Fitting a minibinder to a VapC family toxin

A protein surface that mixes oily side chains with charged ones poses a chemical problem: a binder has to cover the former without stranding the latter away from water or a partner. The site here is such a surface, on a VapC family toxin from a type II toxin-antitoxin system in Acidobacteriota.

The target sequence is: MKYLLDTCTISEVTKNSPDRNVVSWYESREETRLYLSVITVGEIERGIYGLPRSRKRTRLEKWFYDEVIPGFHGRILDIGLRTMATWAKLAIDLRKMGIVRPSFDSLLEATSIEHNLILATRNVRNFQQSAATIFNPWDR

The starting minibinder, 75 residues long, is: DIEDSISDLEELIMKIMSNGKITDEEVDELLEMLVKLVKEYEKSSSSGSSSSDELKREVKDLAVAAVFLIDFFQN

Structure prediction before any mutation:
């Protein structure tokens, strides 16, 4: 099974007391089965730049640039034209149903669909009535 | 025709930017134009390698602009 990780999922392993279910799930996955979107990469980088200079920021920078970026080499997915078209189709359907879904969430959703990935996220409520397969690694 | 789809989407984007606001009808129109633009681009590139890197970049830039407008005005 192949997974697209959202920001909360990939960043959980950097916490002092990470959720045990998430760590167990993450460590049991083959690296080649785990994917990120450029959206997730951008969110992590923005979050790091938002921190004051500190030991915490330095550790996160090292984790991000020394572990995440190289570890996901070839598995950081761009938002391509097909994904944008799938996103537009999803947005049309959501508007007909009166559902408001944040654009970054629906772009991740569209990415999961186009690449046949399971979206690993804690925020399952953000993906109500999704055609994507949603998995919450906190619930195991 | 991809040239017509590019022109139509550019015109709608310019109108929305000039108005400084977007209607629900314009959101729906942007979304449908984006689906159509990508579909026509895929047909053009599948009929050979006639699509240039410049055309691909132009189509992507328009798609990104449409996504940005929808996201920006829904806040």
């Amino acid at each position: 099974m192949k997974y697209l990780l959202d920001t909360c999922t990939i960043s959980e392993v950097t916490k002092n007391s990470p959720d045990r279910n998430v760590v167990s799930w993450y460590e049991s996955r083959e690296e080649t089965r785990l994917y990120l979107s450029v959206i997730t990469v951008g969110e992590i980088e923005r979050g790091i730049y938002g921190l004051p200079r500190s030991r915490k920021r330095t550790r996160l920078e090292k984790w991000f640039y020394d572990e995440v970026i190289p570890g996901f080499h070839g598995r950081i997915l761009d938002i391509g034209l097909r994904t944008m078209a799938t996103w537009a189709k999803l947005a049309i359907d959501l508007r007909k149903m009166g559902i408001v879904r944040p654009s970054f969430d629906s772009l991740l959703e569209a990415t999961s669909i186009e690449h046949n990935l399971i979206l690993a996220t804690r925020n399952v409520r953000n993906f109500q009535q999704s055609a994507a397969t949603i998995f919450n690694p906190w619930d195991r | 025709d991809i040239e017509d789809s590019i022109s139509d989407l550019e015109e709608l984007i310019m109108k929305i930017m000039s108005n400084g606001k977007i209607t629900d009808e314009e959101v729906d129109e942007l979304l449908e134009m984006l689906v159509k633009l990508v579909k026509e681009y895929e047909k053009s590139s599948s009929s050979g390698s006639s699509s240039s890197d410049e055309l691909k970049r132009e189509v992507k830039d328009l798609a990104v602009a449409a996504v940005f407008l929808i996201d920006f005005f829904q806040n």

Each variant is made from the best design so far, called the parent sequence, and compared with it. All structures and binding outcomes here are computed rather than measured.

Should the L31F variant bind the target worse than the parent sequence? Yes, it is predicted to bind far worse. L31, on the binder's second helix, nestles among target residues W87, A88, A91 and I92. With phenylalanine there is no reliably placed complex, which suggests that the rigid ring does not fit.

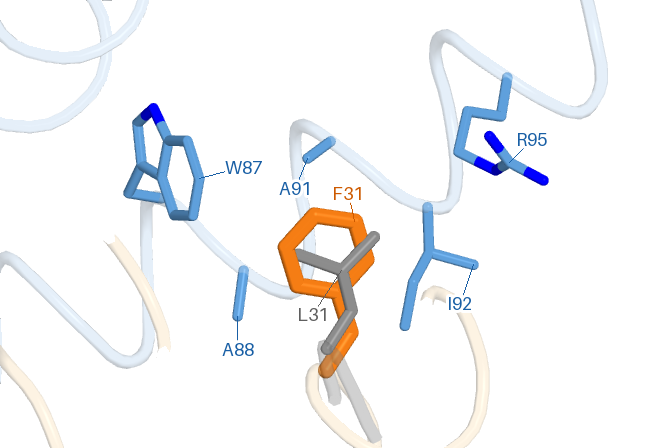
L31F near target W87, A88, A91 and I92, with the old side chain gray, the new one orange and target residues blue. Here and below, any dashes link polar atoms that lie close in one sampled model; the discussion ignores those that don't recur across predictions.

After D28W, L34Y, V35E and E42K, does the binder hold the target more or less tightly? Much less tightly, the prediction says. The changes remove the acids paired with target R95 and R82, and put polar groups against target A88. Any of these could hurt, but the binder's position is too uncertain to tell.

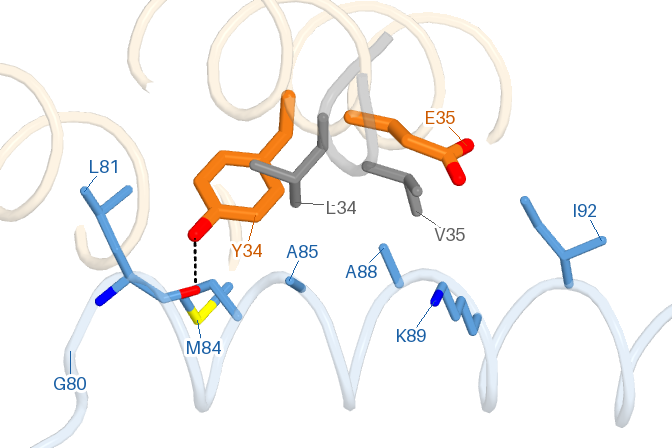
L34Y and V35E beside target M84, A88 and K89.

Is binding enhanced by Y41H with A63L? No, predicted binding is greatly diminished. Binder Y41 rests on target L81, while A63, on the third helix, only grazes target L81 and M84. No dependable arrangement emerges, perhaps because histidine covers L81 poorly or leucine crowds the gap.

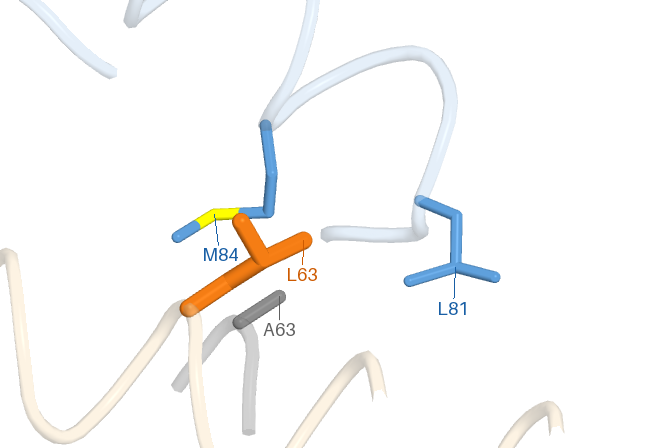
A63L beside target L81 and M84.

Does the variant with V35F and V38A lose affinity? Yes, it is expected to lose a great deal. Binder V35 meets target A88 and K89, and V38 meets target L81 and A85. Enlarging one and shrinking the other may spoil an even fit, though the modelled complex is too doubtful to show it.

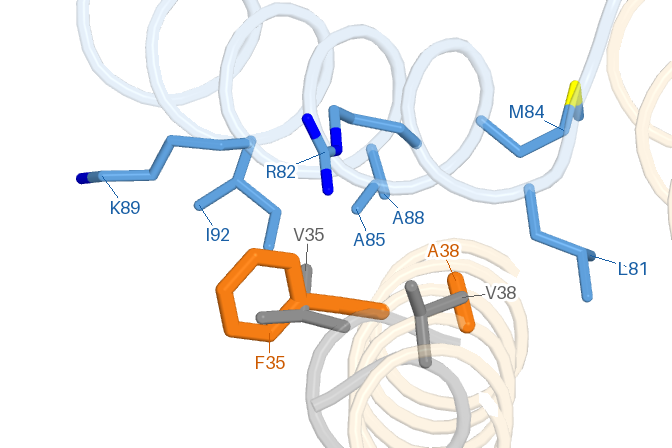
V35F and V38A facing target L81, A85, A88 and K89.

Should D28E with K60R bind worse than the parent sequence? Yes, it is predicted to be worse. The longer acid keeps the salt bridge to target R95. Arginine still touches target L81 but gives up lysine's contact with M84, a possible source of the loss.

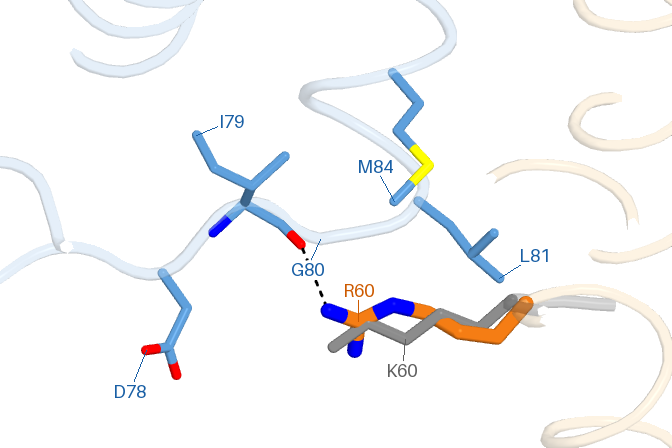
K60R near target L81 and M84.

After M33L and L34V, is binding stronger or weaker? Weaker, as modelled. Binder position 33 has no lasting target contact either way. The shorter V34 keeps target A88 but no longer reaches W87, which may matter more. Meanwhile, target M84 trades its contact with binder K60 for one with A63.

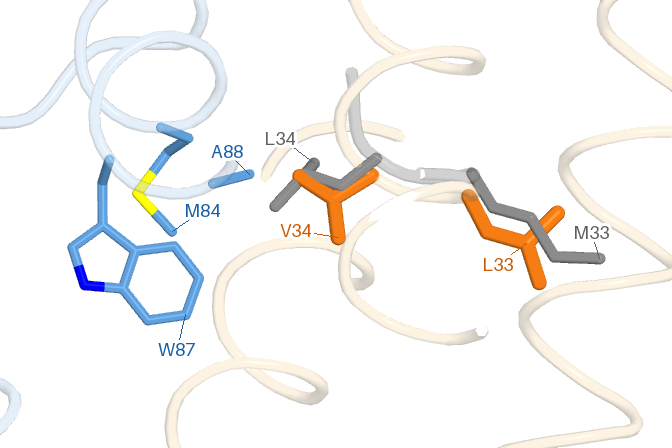
L34V and M33L with target M84, W87 and A88.

Does I70V enhance binding? Yes, predicted binding is enhanced, and this becomes the parent sequence. Both side chains lie against target W87, but binder A63 now packs against target M84. Trimming one carbon may let the third helix settle more snugly.

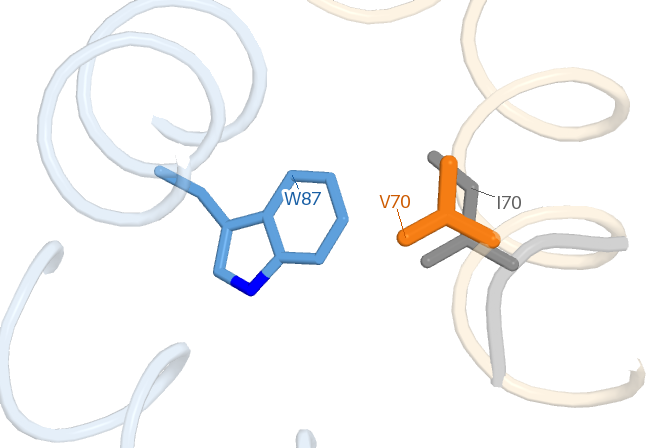
I70V against target W87.

Is affinity lost with L31A and K60I? Yes, computed affinity falls sharply, and the binder has no clear placement. Alanine probably leaves a hollow where L31 meets target W87, A88, A91 and I92, although the new isoleucine near target L81 could share the blame.

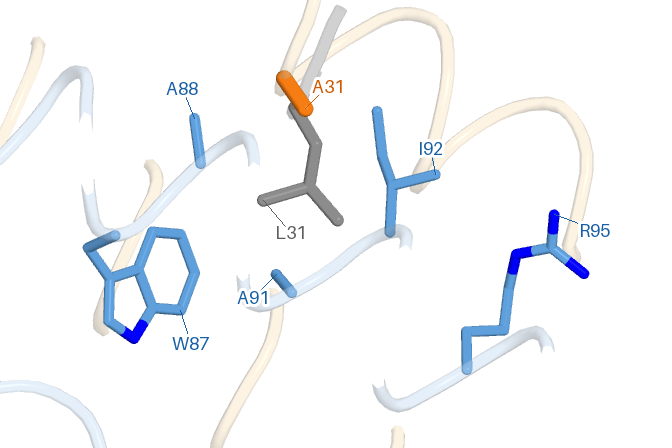
L31A among target W87, A88, A91 and I92.

Should L34V alone bind worse than the parent sequence? Yes, it is expected to bind far worse. In this parent, L34 packs only against target A88, and valine does the same, so the contacts do not explain the drop.

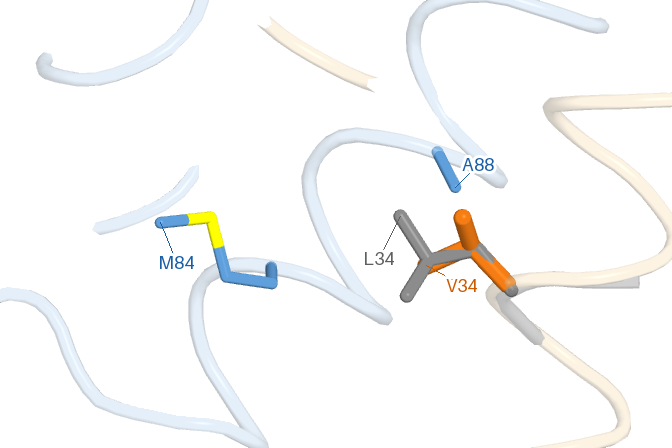
L34V beside target M84 and A88.

After Y41E and E42K, does the binder grip more or less firmly? Far less firmly in the prediction, with no trustworthy structure for the pair. An acid replaces the ring covering target L81, and a positive charge replaces the partner of target R82. Lost packing and charge repulsion are both plausible causes.

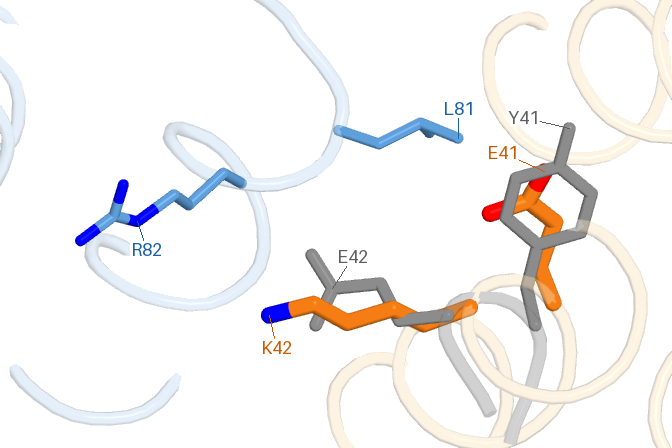
Y41E and E42K opposite target L81 and R82.

Is binding enhanced by K60L, V64F, V67L and V70F together? Yes, modelled binding improves, and all four changes carry forward. Binder L60 keeps target L81 and adds G80, while F64 keeps target M84 and adds I79. Binder L67 stays on target M84 and W87, and F70 on W87. Larger nonpolar surfaces probably bury more of this oily patch, though no single change can be credited.

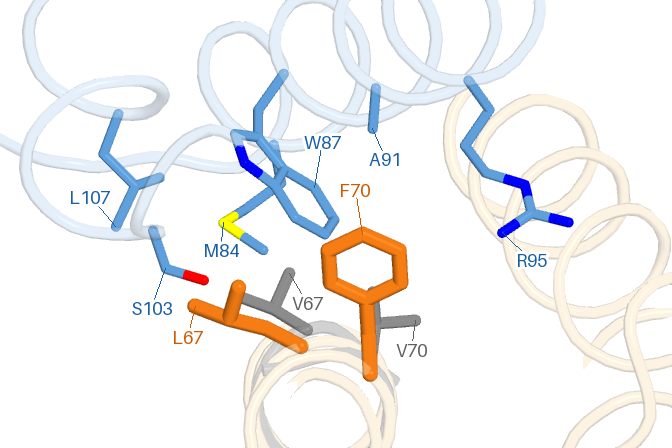
V67L and V70F near target M84 and W87.

Does the variant with V35N and A63Q lose affinity? Yes, predicted affinity drops steeply, and no convincing complex forms. Binder V35 packs against target A88 and K89, and A63 against target M84. Amides in these spots would probably shed water without finding replacement hydrogen bonds.

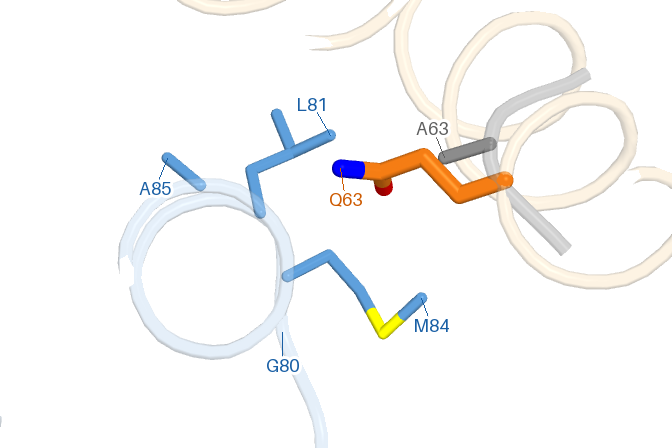
A63Q near target L81, M84 and A85.

Should D24W with V35F bind worse than the parent sequence? Yes, the computed binding is far worse. Tryptophan leans on target R95 but gives up the salt bridge and backbone hydrogen bond that D24 makes with it. Binder F35 keeps target K89 while shifting from A88 to A85, hinting that the ring cannot sit where valine does.

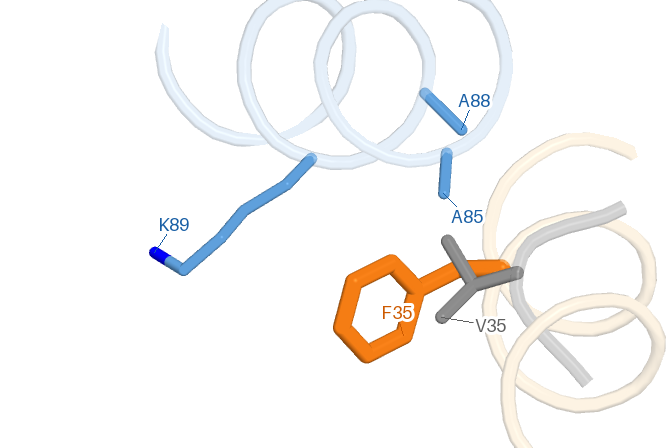
V35F beside target A85, A88 and K89.

After L67I, is binding tighter or looser? Much looser, according to the prediction. Both isomers touch target M84 and W87, and binder L60 even gains contact with M84, so the contacts offer no explanation. Isoleucine branches closer to the backbone, which may suit this helical position poorly.

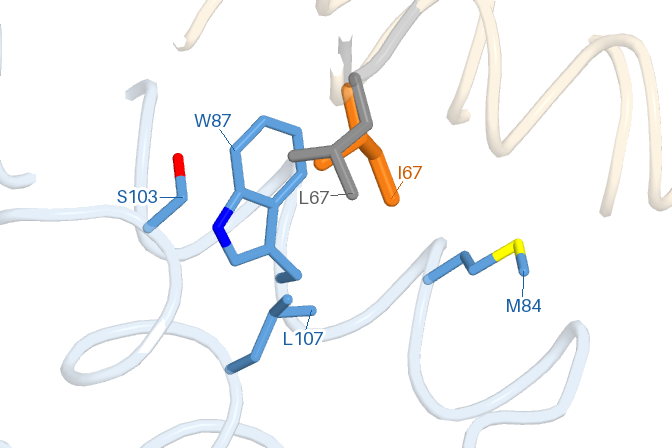
L67I against target M84 and W87.

Do F64I and L67A enhance binding? No, they are predicted to weaken it greatly. Binder position 64 loses its hold on target I79 and M84, and position 67 keeps only target W87. The smaller side chains seem to leave the patch around M84 poorly covered.

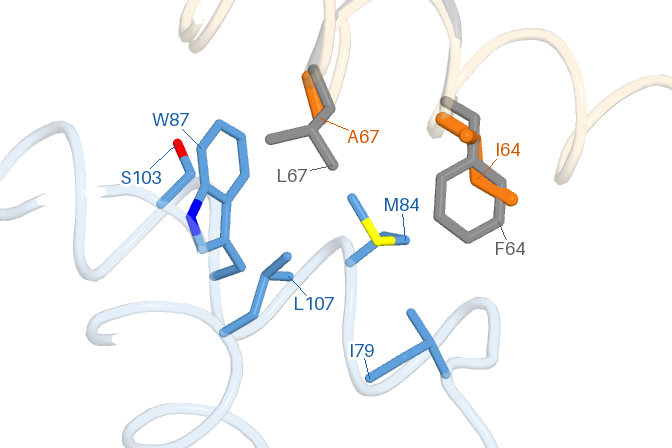
L67A and F64I with target I79, M84 and W87.

Does L34V with F64W lose affinity? No, it gains predicted affinity and becomes the parent sequence. Binder W64 keeps target I79 and M84 and extends to L107. Binder L67 adds target S103 and L107, and F70 adds target A91. V34 keeps target A88 but loses W87, which leucine touches in the preceding parent. Since L34V alone fares badly in an earlier background, tryptophan is the likelier contributor, but it is not tested separately.

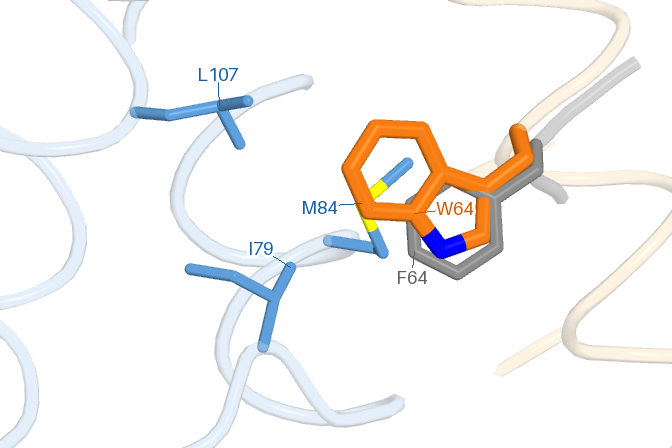
F64W beside target I79, M84 and L107.

Should K56F with L67F bind worse than the parent sequence? No, it is expected to bind better, and both changes are kept. Binder F56 lies on target L81, as lysine does, while F67 adds target F104 to M84, W87, S103 and L107. Binder F70 loses target A91, and D71 loses a hydrogen bond to the backbone of target S103. The added aromatic packing presumably outweighs these losses.

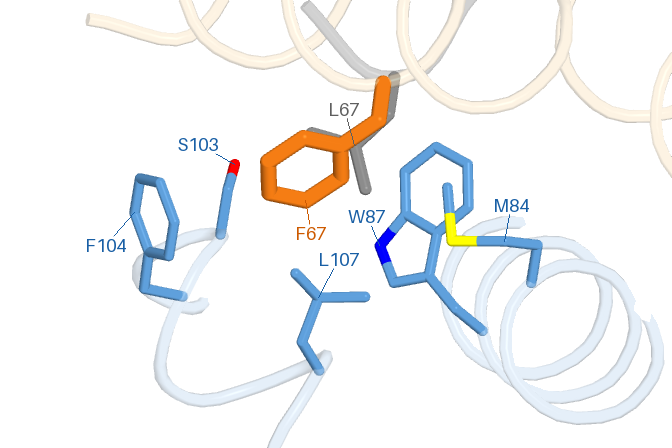
L67F among target M84, W87, S103, F104 and L107.

After V27A, K43D, F67A and D71E, does the binder hold on more or less strongly? Far less strongly, as modelled. Binder A67 retains only target W87, A27 scarcely reaches target R95, and E71 touches target S103 without the hydrogen bond. Position 43 stays out of steady contact, and binder F70 gains target R95. Removing the ring at 67 looks costly, though the other changes may contribute.

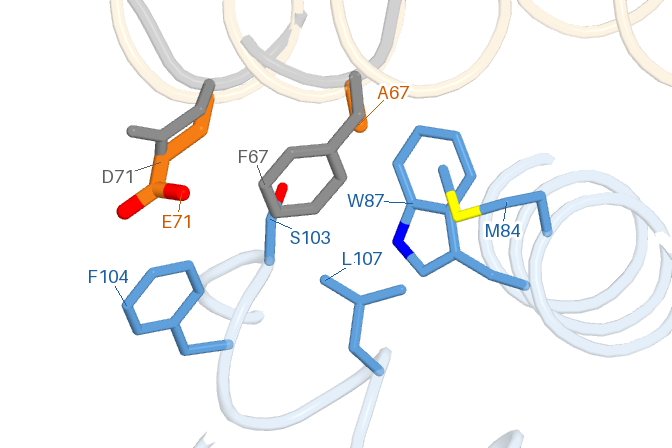
F67A and D71E near target W87, S103 and F104.

The best design overall is the variant that adds K56F and L67F. It differs from the start by L34V, K56F, K60L, V64W, V67F and I70F, and is predicted to bind far better, with a confidently modelled interface.

Its sequence is: DIEDSISDLEELIMKIMSNGKITDEEVDELLEMVVKLVKEYEKSSSSGSSSSDELFREVLDLAWAAFFLFDFFQN

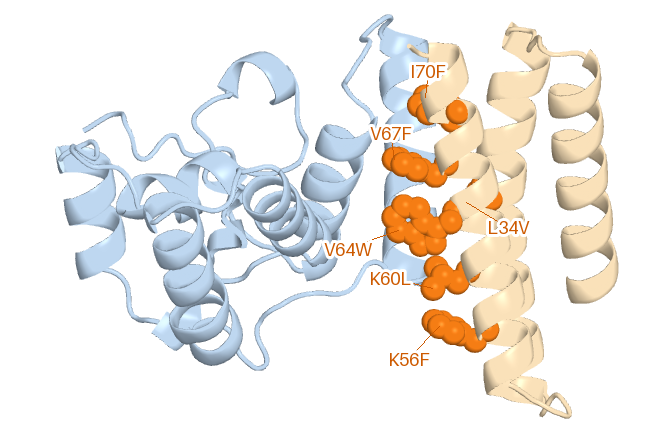
The whole final complex, with the target pale blue, the binder pale orange and side chains that differ from the start as orange spheres.

The predictions favor a binder with large nonpolar side chains along its third helix: F56 and L60 on target L81, W64 and F67 around target M84 and L107, and F70 on target W87. These arrive in groups, so their individual worth is uncertain, and size is not everything, since valine beats isoleucine at 70. On the second helix, the favored designs keep L31 against target W87, A91 and I92, compact valines at 35 and 38, and Y41 over target L81. Polar contacts sit at the edges, where binder D24 and D28 pair with target R95, and binder D71 and Q74 hydrogen bond to target S103.

The predictions disfavor variants that put a ring or alanine at binder position 31, bulky or polar groups at 35 or 63, or isoleucine or alanine at 67, as well as those that remove the acids facing the target's arginines. Much of that evidence comes from combined changes. Valine at 34 also deserves caution, because it survives in the best design yet lowers predicted binding when tried alone.